Student: The target is a proteic killer suppression protein from Rhodospirillales, possibly a single domain of it.

Target sequence: MRDIKHRGLRELFENGQSRYVDKRFQKNALLILDHLDGIADLADCMGVRKFHPLIGNRAGQYAMSVSGNWRITFTWDGKDIVILDLEDYH

The starting design is a 65-residue minibinder: NEEDEKAKKAEELIDYILLLAMFITMLKKKMRREGKEDDPEAREGLKEFKKTLREAIEELIEVLQ

The predicted pose of the binder on its target:
């Protein structure tokens, strides 16, 4: 994992907590971030937290479910992960 | 124009369908490698990919009409 663009997720990953991430999501979000930090390739995401690709103008992005409709989005460039956002998706 | 927008959408759906098919194959291979062909969580993940694939195919059919 090369970078985290979202401030709250970056603080959560670095410090174990962040006031910019709802406390309901912090445990699951941290588990996702720890997983993505440890992958060797995208196959390590298969079957994990509804991992799936995004379509259209978001092609090249992927998502994992945090809770309910909330997801973490990220890119994979063939070598590394960049965490983009924590977003509510319907 | 409308025909250009439909062609662009169809191309996006085709690319997405191919990617989903590849991910289904990768997940099946991972399940076999790890002995998880009957694991409920793995099977649910596979079911979700197949559902998403079916929906994308249905959308493509609508765009091409």

Where does it sit on the target?

Tutor: Mostly along the target's loop from M46 to G56. The binder's first helix lies across target M46, F51 and P53, while its second helix reaches F51 and H52. All structures and binding outcomes here come from computed models, not measurements. Each mutant is compared with the template, meaning the best design so far.

Student: What happens to binding when the binder carries Y16F?

Tutor: Predicted binding deteriorates. Binder Y16, in the first helix, rests against target P53, L54 and I55 and hydrogen-bonds to the P53 backbone. Phenylalanine keeps the ring but lacks the hydroxyl, and the mutant has no reliable placement. That suggests the hydrogen bond helps position the helix.

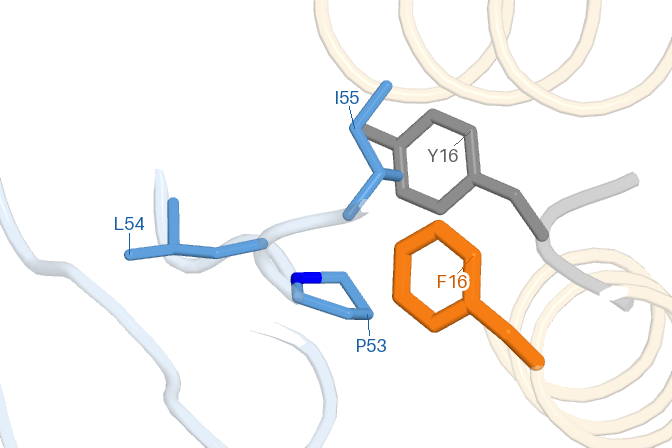
Y16F beside target P53, L54 and I55, with the old side chain gray, the new one orange and target residues blue. Dashes in these pictures mark polar contacts in a single prediction; the text goes by what most predictions agree on, which may be fewer bonds.

Student: Is F23Y worth pursuing for binding?

Tutor: No, it is predicted to bind far worse. Binder F23, also in the first helix, nestles among target M46, F51, P53 and Y62. With tyrosine, the binding arrangement becomes uncertain. This largely nonpolar pocket may offer the added hydroxyl neither room nor a suitable partner.

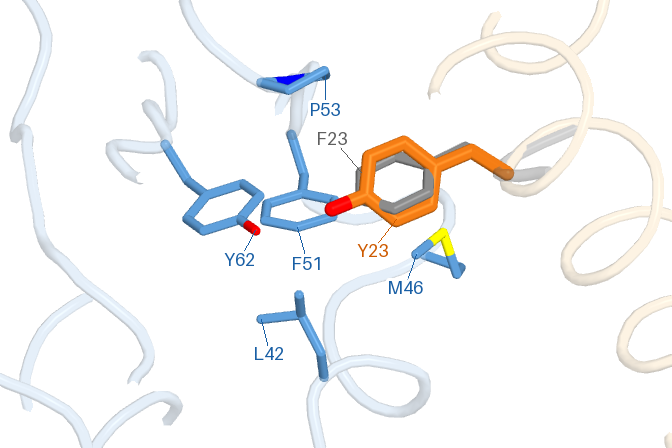
F23Y laid onto the template's pose, among target L42, M46, F51, P53 and Y62.

Student: Tell me what K9R does to affinity.

Tutor: It raises predicted affinity. Binder K9, early in the first helix, has no lasting contact with the target, whereas arginine just grazes target I55. Its broader, longer side chain may help, though so faint a contact hardly explains the gain. K9R joins the template.

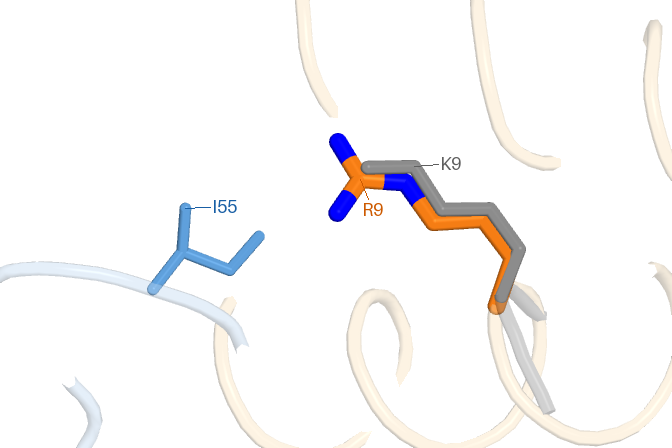
K9R shown with target I55.

Student: Is L20I predicted to strengthen or weaken binding?

Tutor: Neither; predicted binding stays about the same. Both side chains lean on target P53 from the first helix, so this contact seems to accept either branching pattern. The template keeps leucine.

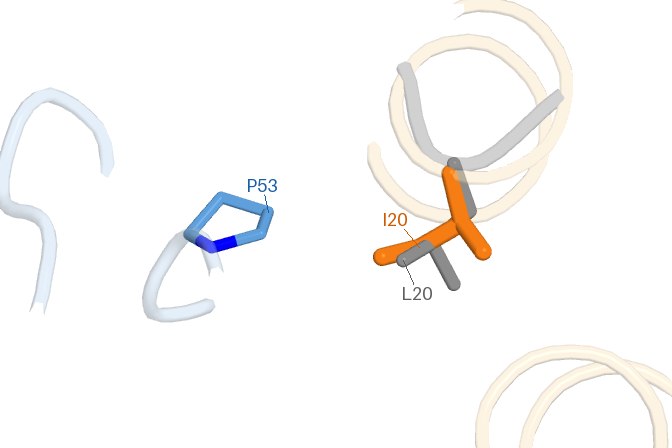
L20I shown with target P53.

Student: Is E12F better, worse or the same as the template?

Tutor: Far worse, by prediction. Binder E12 lies against target G56, at one end of the loop, and the mutant finds no convincing fit. Glycine has no side chain, so a bulky ring may be poorly accommodated against that stretch of backbone.

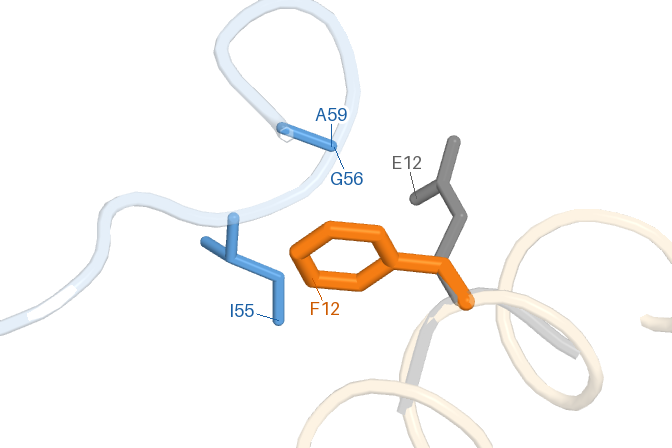
E12F laid onto the template's pose, with target I55, G56 and A59.

Student: What is the impact of E12M on binding strength?

Tutor: Modelled strength decreases sharply. The binder shifts, and residue 12 meets target D77 instead of G56. Binder Y16 picks up target A59 and a hydrogen bond to the L54 backbone, binder L19 trades target P53 for Y62, and binder F49 leaves target H52. Both nonpolar replacements fare badly, which suggests that glutamate helps favor the original alignment.

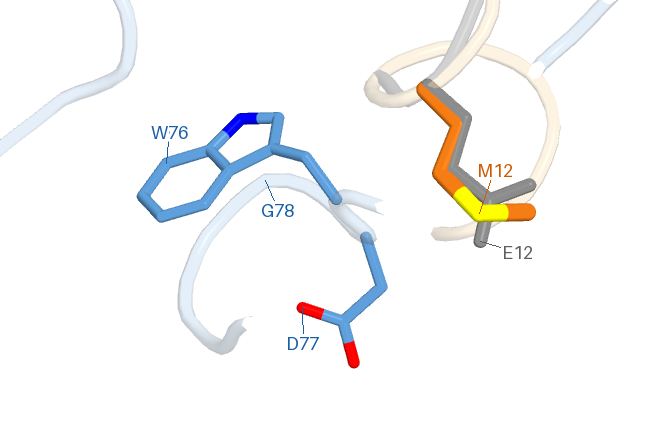
E12M with target W76, D77 and G78, the template laid onto the mutant's pose.

Student: What happens to binding with E48D?

Tutor: It is expected to improve. Binder E48, in the second helix, has no consistent target partner. The shorter aspartate keeps the negative charge and brushes the positive target K50, while binder E41 gains a hydrogen bond to the target's R49 backbone. The helix may be settling more favorably against the loop. E48D is carried forward with K9R.

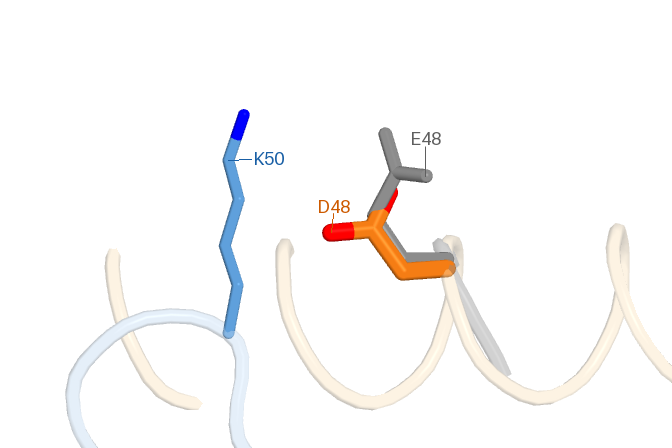
E48D shown with target K50.

Student: Is the A42L mutant worth pursuing?

Tutor: Not for binding, which is predicted to be about unchanged. In the second helix, binder A42 scarcely reaches target G47, and leucine makes fuller contact. However, binder K30 and E41 lose their hydrogen bonds to the target backbone at M46 and R49. The gain and losses may cancel, and the template keeps alanine.

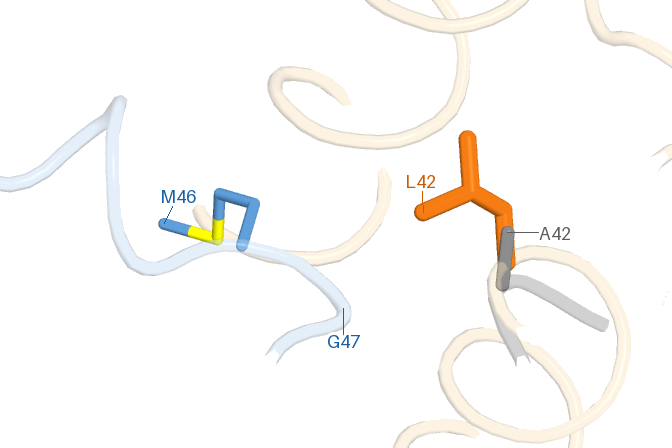
A42L shown with target M46 and G47.

Student: What does Y16M do to affinity?

Tutor: It greatly lowers predicted affinity. Methionine offers neither the flat ring that covers target P53, L54 and I55 nor the hydroxyl for the backbone bond, and no dependable pose emerges. Hydrophobicity alone appears insufficient here.

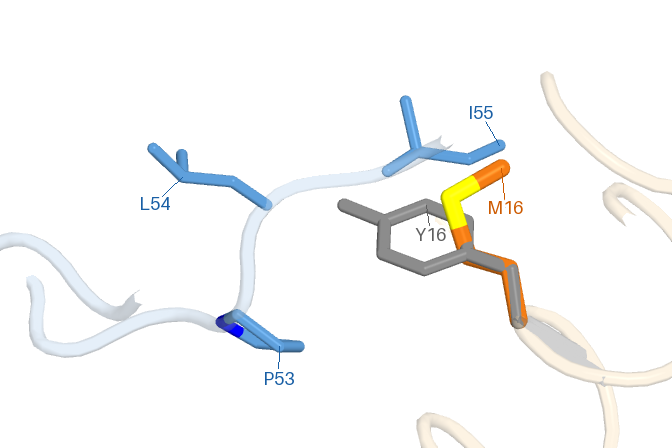
Y16M laid onto the template's pose, with target P53, L54 and I55.

Student: Should K30F strengthen or weaken binding?

Tutor: It is predicted to weaken it severely. Binder K30, late in the first helix, hydrogen-bonds to the target's M46 backbone. Phenylalanine touches M46 but cannot donate that bond. Binder L19, F23 and E41 gain contacts with target I55, H52 and V48, respectively, yet binder E12 loses target G56, and binder Y16 loses both its bond and its packing with target P53. A change at one end of the helix seems to unsettle the other.

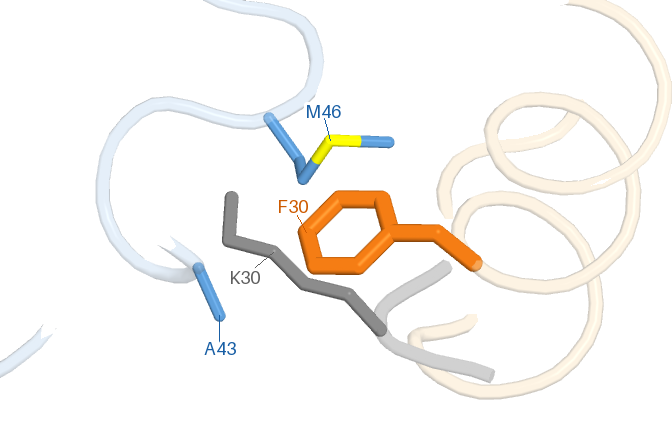
K30F shown with target A43 and M46.

Student: How does Y16L compare with the template: better, worse or the same?

Tutor: Much worse in the predictions. Tyrosine's hold on target P53 through I55 gives way to an uncertain placement. Leucine, like methionine, lacks both ring and hydroxyl. The milder setback with phenylalanine, albeit on an earlier template, suggests that each contributes.

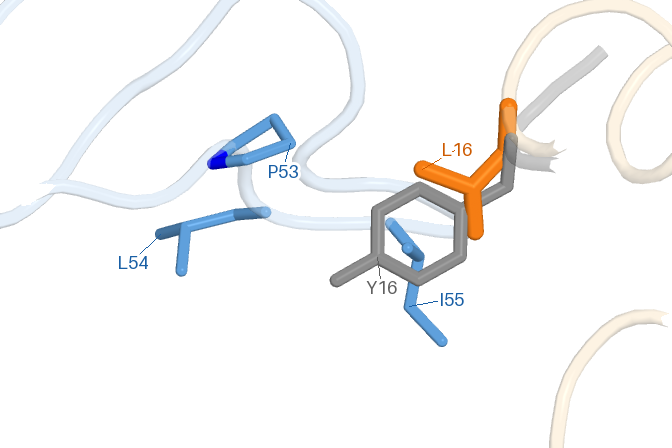
Y16L shown with target P53, L54 and I55.

Student: Identify the impact of L27N on binding strength.

Tutor: Computed strength decreases steeply. Binder L27, in the first helix, presses against target M46, and the asparagine mutant cannot be placed with confidence. A polar amide probably gains too little beside methionine to repay the cost of shedding water.

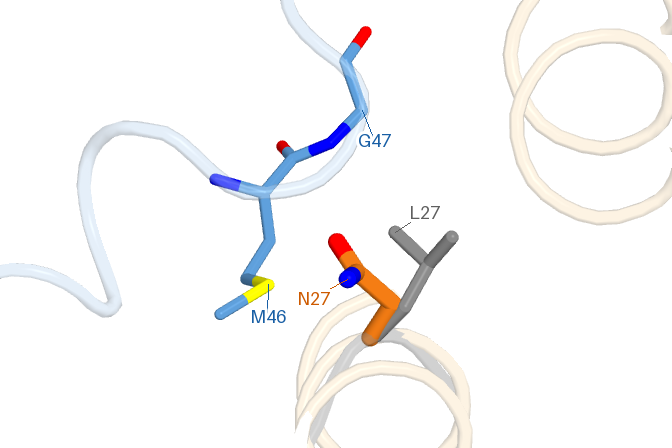
L27N laid onto the template's pose, with target M46 and G47.

Student: What happens when the binder carries T52R?

Tutor: Predicted binding improves greatly. Binder T52, in the second helix, makes no sustained target contact. Arginine lies against target H52 and hydrogen-bonds to it, presumably because its length spans a gap threonine cannot. Binder L13 also gains contact with target I55, and binder E44 meets target K50 in a salt bridge. T52R enters the template.

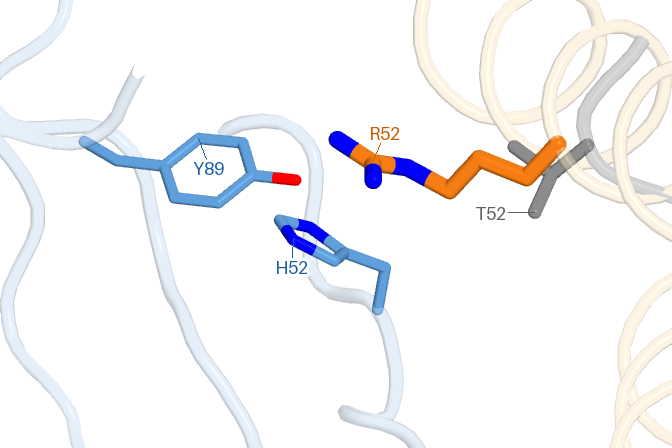
T52R shown with target H52 and Y89.

Student: Is L27I a mutation worth pursuing?

Tutor: No, modelled binding is far worse. Binder L27 now touches target M46 and G47, while isoleucine keeps only M46. Binder M26 loses target M46, and binder K30 and E41 lose their bonds to the target backbone, although binder F23 gains target L42 and binder F49 gains target P53. Branching nearer the backbone may change how the helix sits. Taken with L27N, this suggests that shape and hydrophobicity both matter.

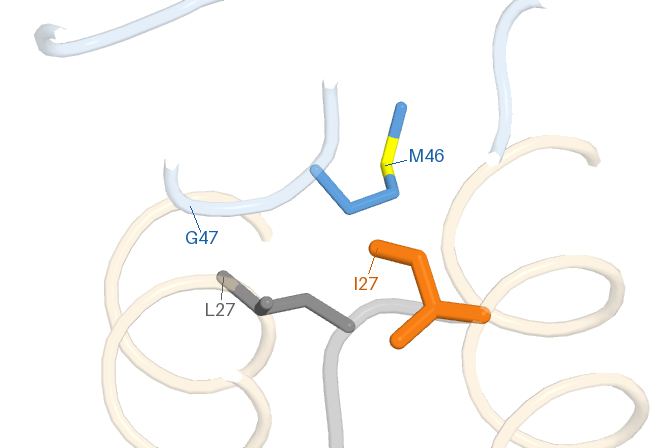
L27I shown with target M46 and G47.

Student: Tell me what F49L does to affinity.

Tutor: It raises computed affinity. Binder F49, in the second helix, contacts target M46, F51 and H52, whereas leucine retains only H52. The contacts do not explain the gain, though a smaller side chain might let its neighbors settle more easily. The template takes on F49L.

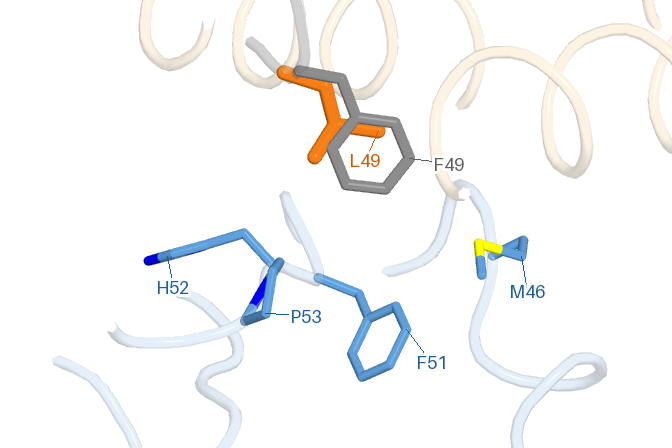
F49L shown with target M46, F51, H52 and P53.

Student: Is D15A expected to strengthen or weaken binding?

Tutor: Neither; the prediction is about level. This first-helix position has no persistent target contact with either side chain, so its charge seems to matter little. The template keeps aspartate.

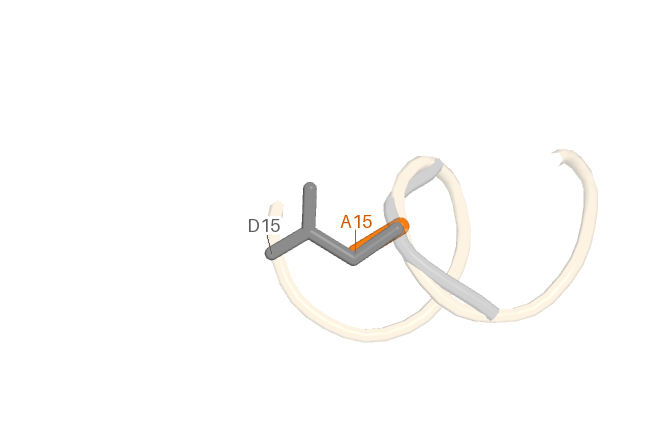
D15A, with no target residue close enough to be drawn.

Student: Is Y16D better, worse or the same for binding?

Tutor: Far worse, as modelled. Aspartate still touches target I55 and forms a hydrogen bond to the G56 backbone, but gives up tyrosine's bond to P53 and its packing against P53 and L54. Binder E12, L13 and L27 also lose target G56, I55 and G47, respectively. A different backbone bond apparently cannot make up for the missing tyrosine.

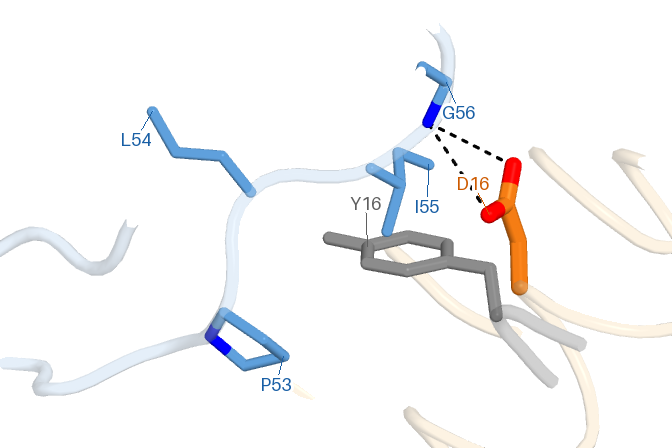
Y16D shown with target P53, L54, I55 and G56.

Student: Which design comes out best overall?

Tutor: The one carrying K9R, E48D, F49L and T52R. It is predicted to bind far better than the starting design, and its interface is modelled with confidence.

Its sequence: NEEDEKAKRAEELIDYILLLAMFITMLKKKMRREGKEDDPEAREGLKDLKKRLREAIEELIEVLQ

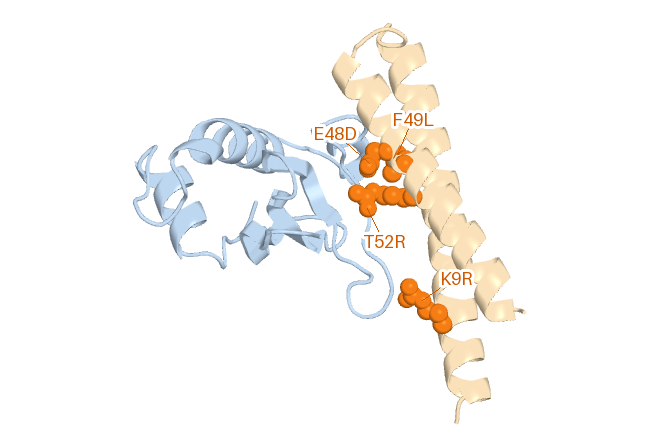
The whole final complex, with the target pale blue, the binder pale orange and the side chains that differ from the start as orange spheres.

Student: What does this target want from a binder?

Tutor: The predictions favor a first helix that lays a nonpolar face along the target loop, secured by hydrogen bonds to the loop's backbone. On the binder, that means tyrosine at 16 for target P53 through I55, phenylalanine at 23 for the pocket of target M46, F51, P53 and Y62, and leucine at 27 and lysine at 30 for target M46. Binder L13, L19, L20 and M26 complete the face, with isoleucine tolerated at 20, and binder E12 is preferred beside target G56.

The predicted gains lie around that core. They favor arginine at binder 52 to reach target H52, the smaller leucine at binder 49, and arginine at binder 9. Acidic residues suit the middle of the loop, with binder E44 and D48 facing target K50 and binder E41 bonding to the target's R49 backbone.

The predictions argue against replacing binder Y16, adding a hydroxyl at 23, putting asparagine or isoleucine at 27, or placing large nonpolar groups at 12 or 30. New contacts bring no predicted benefit in these mutants when they cost the established hydrogen bonds to the target's backbone.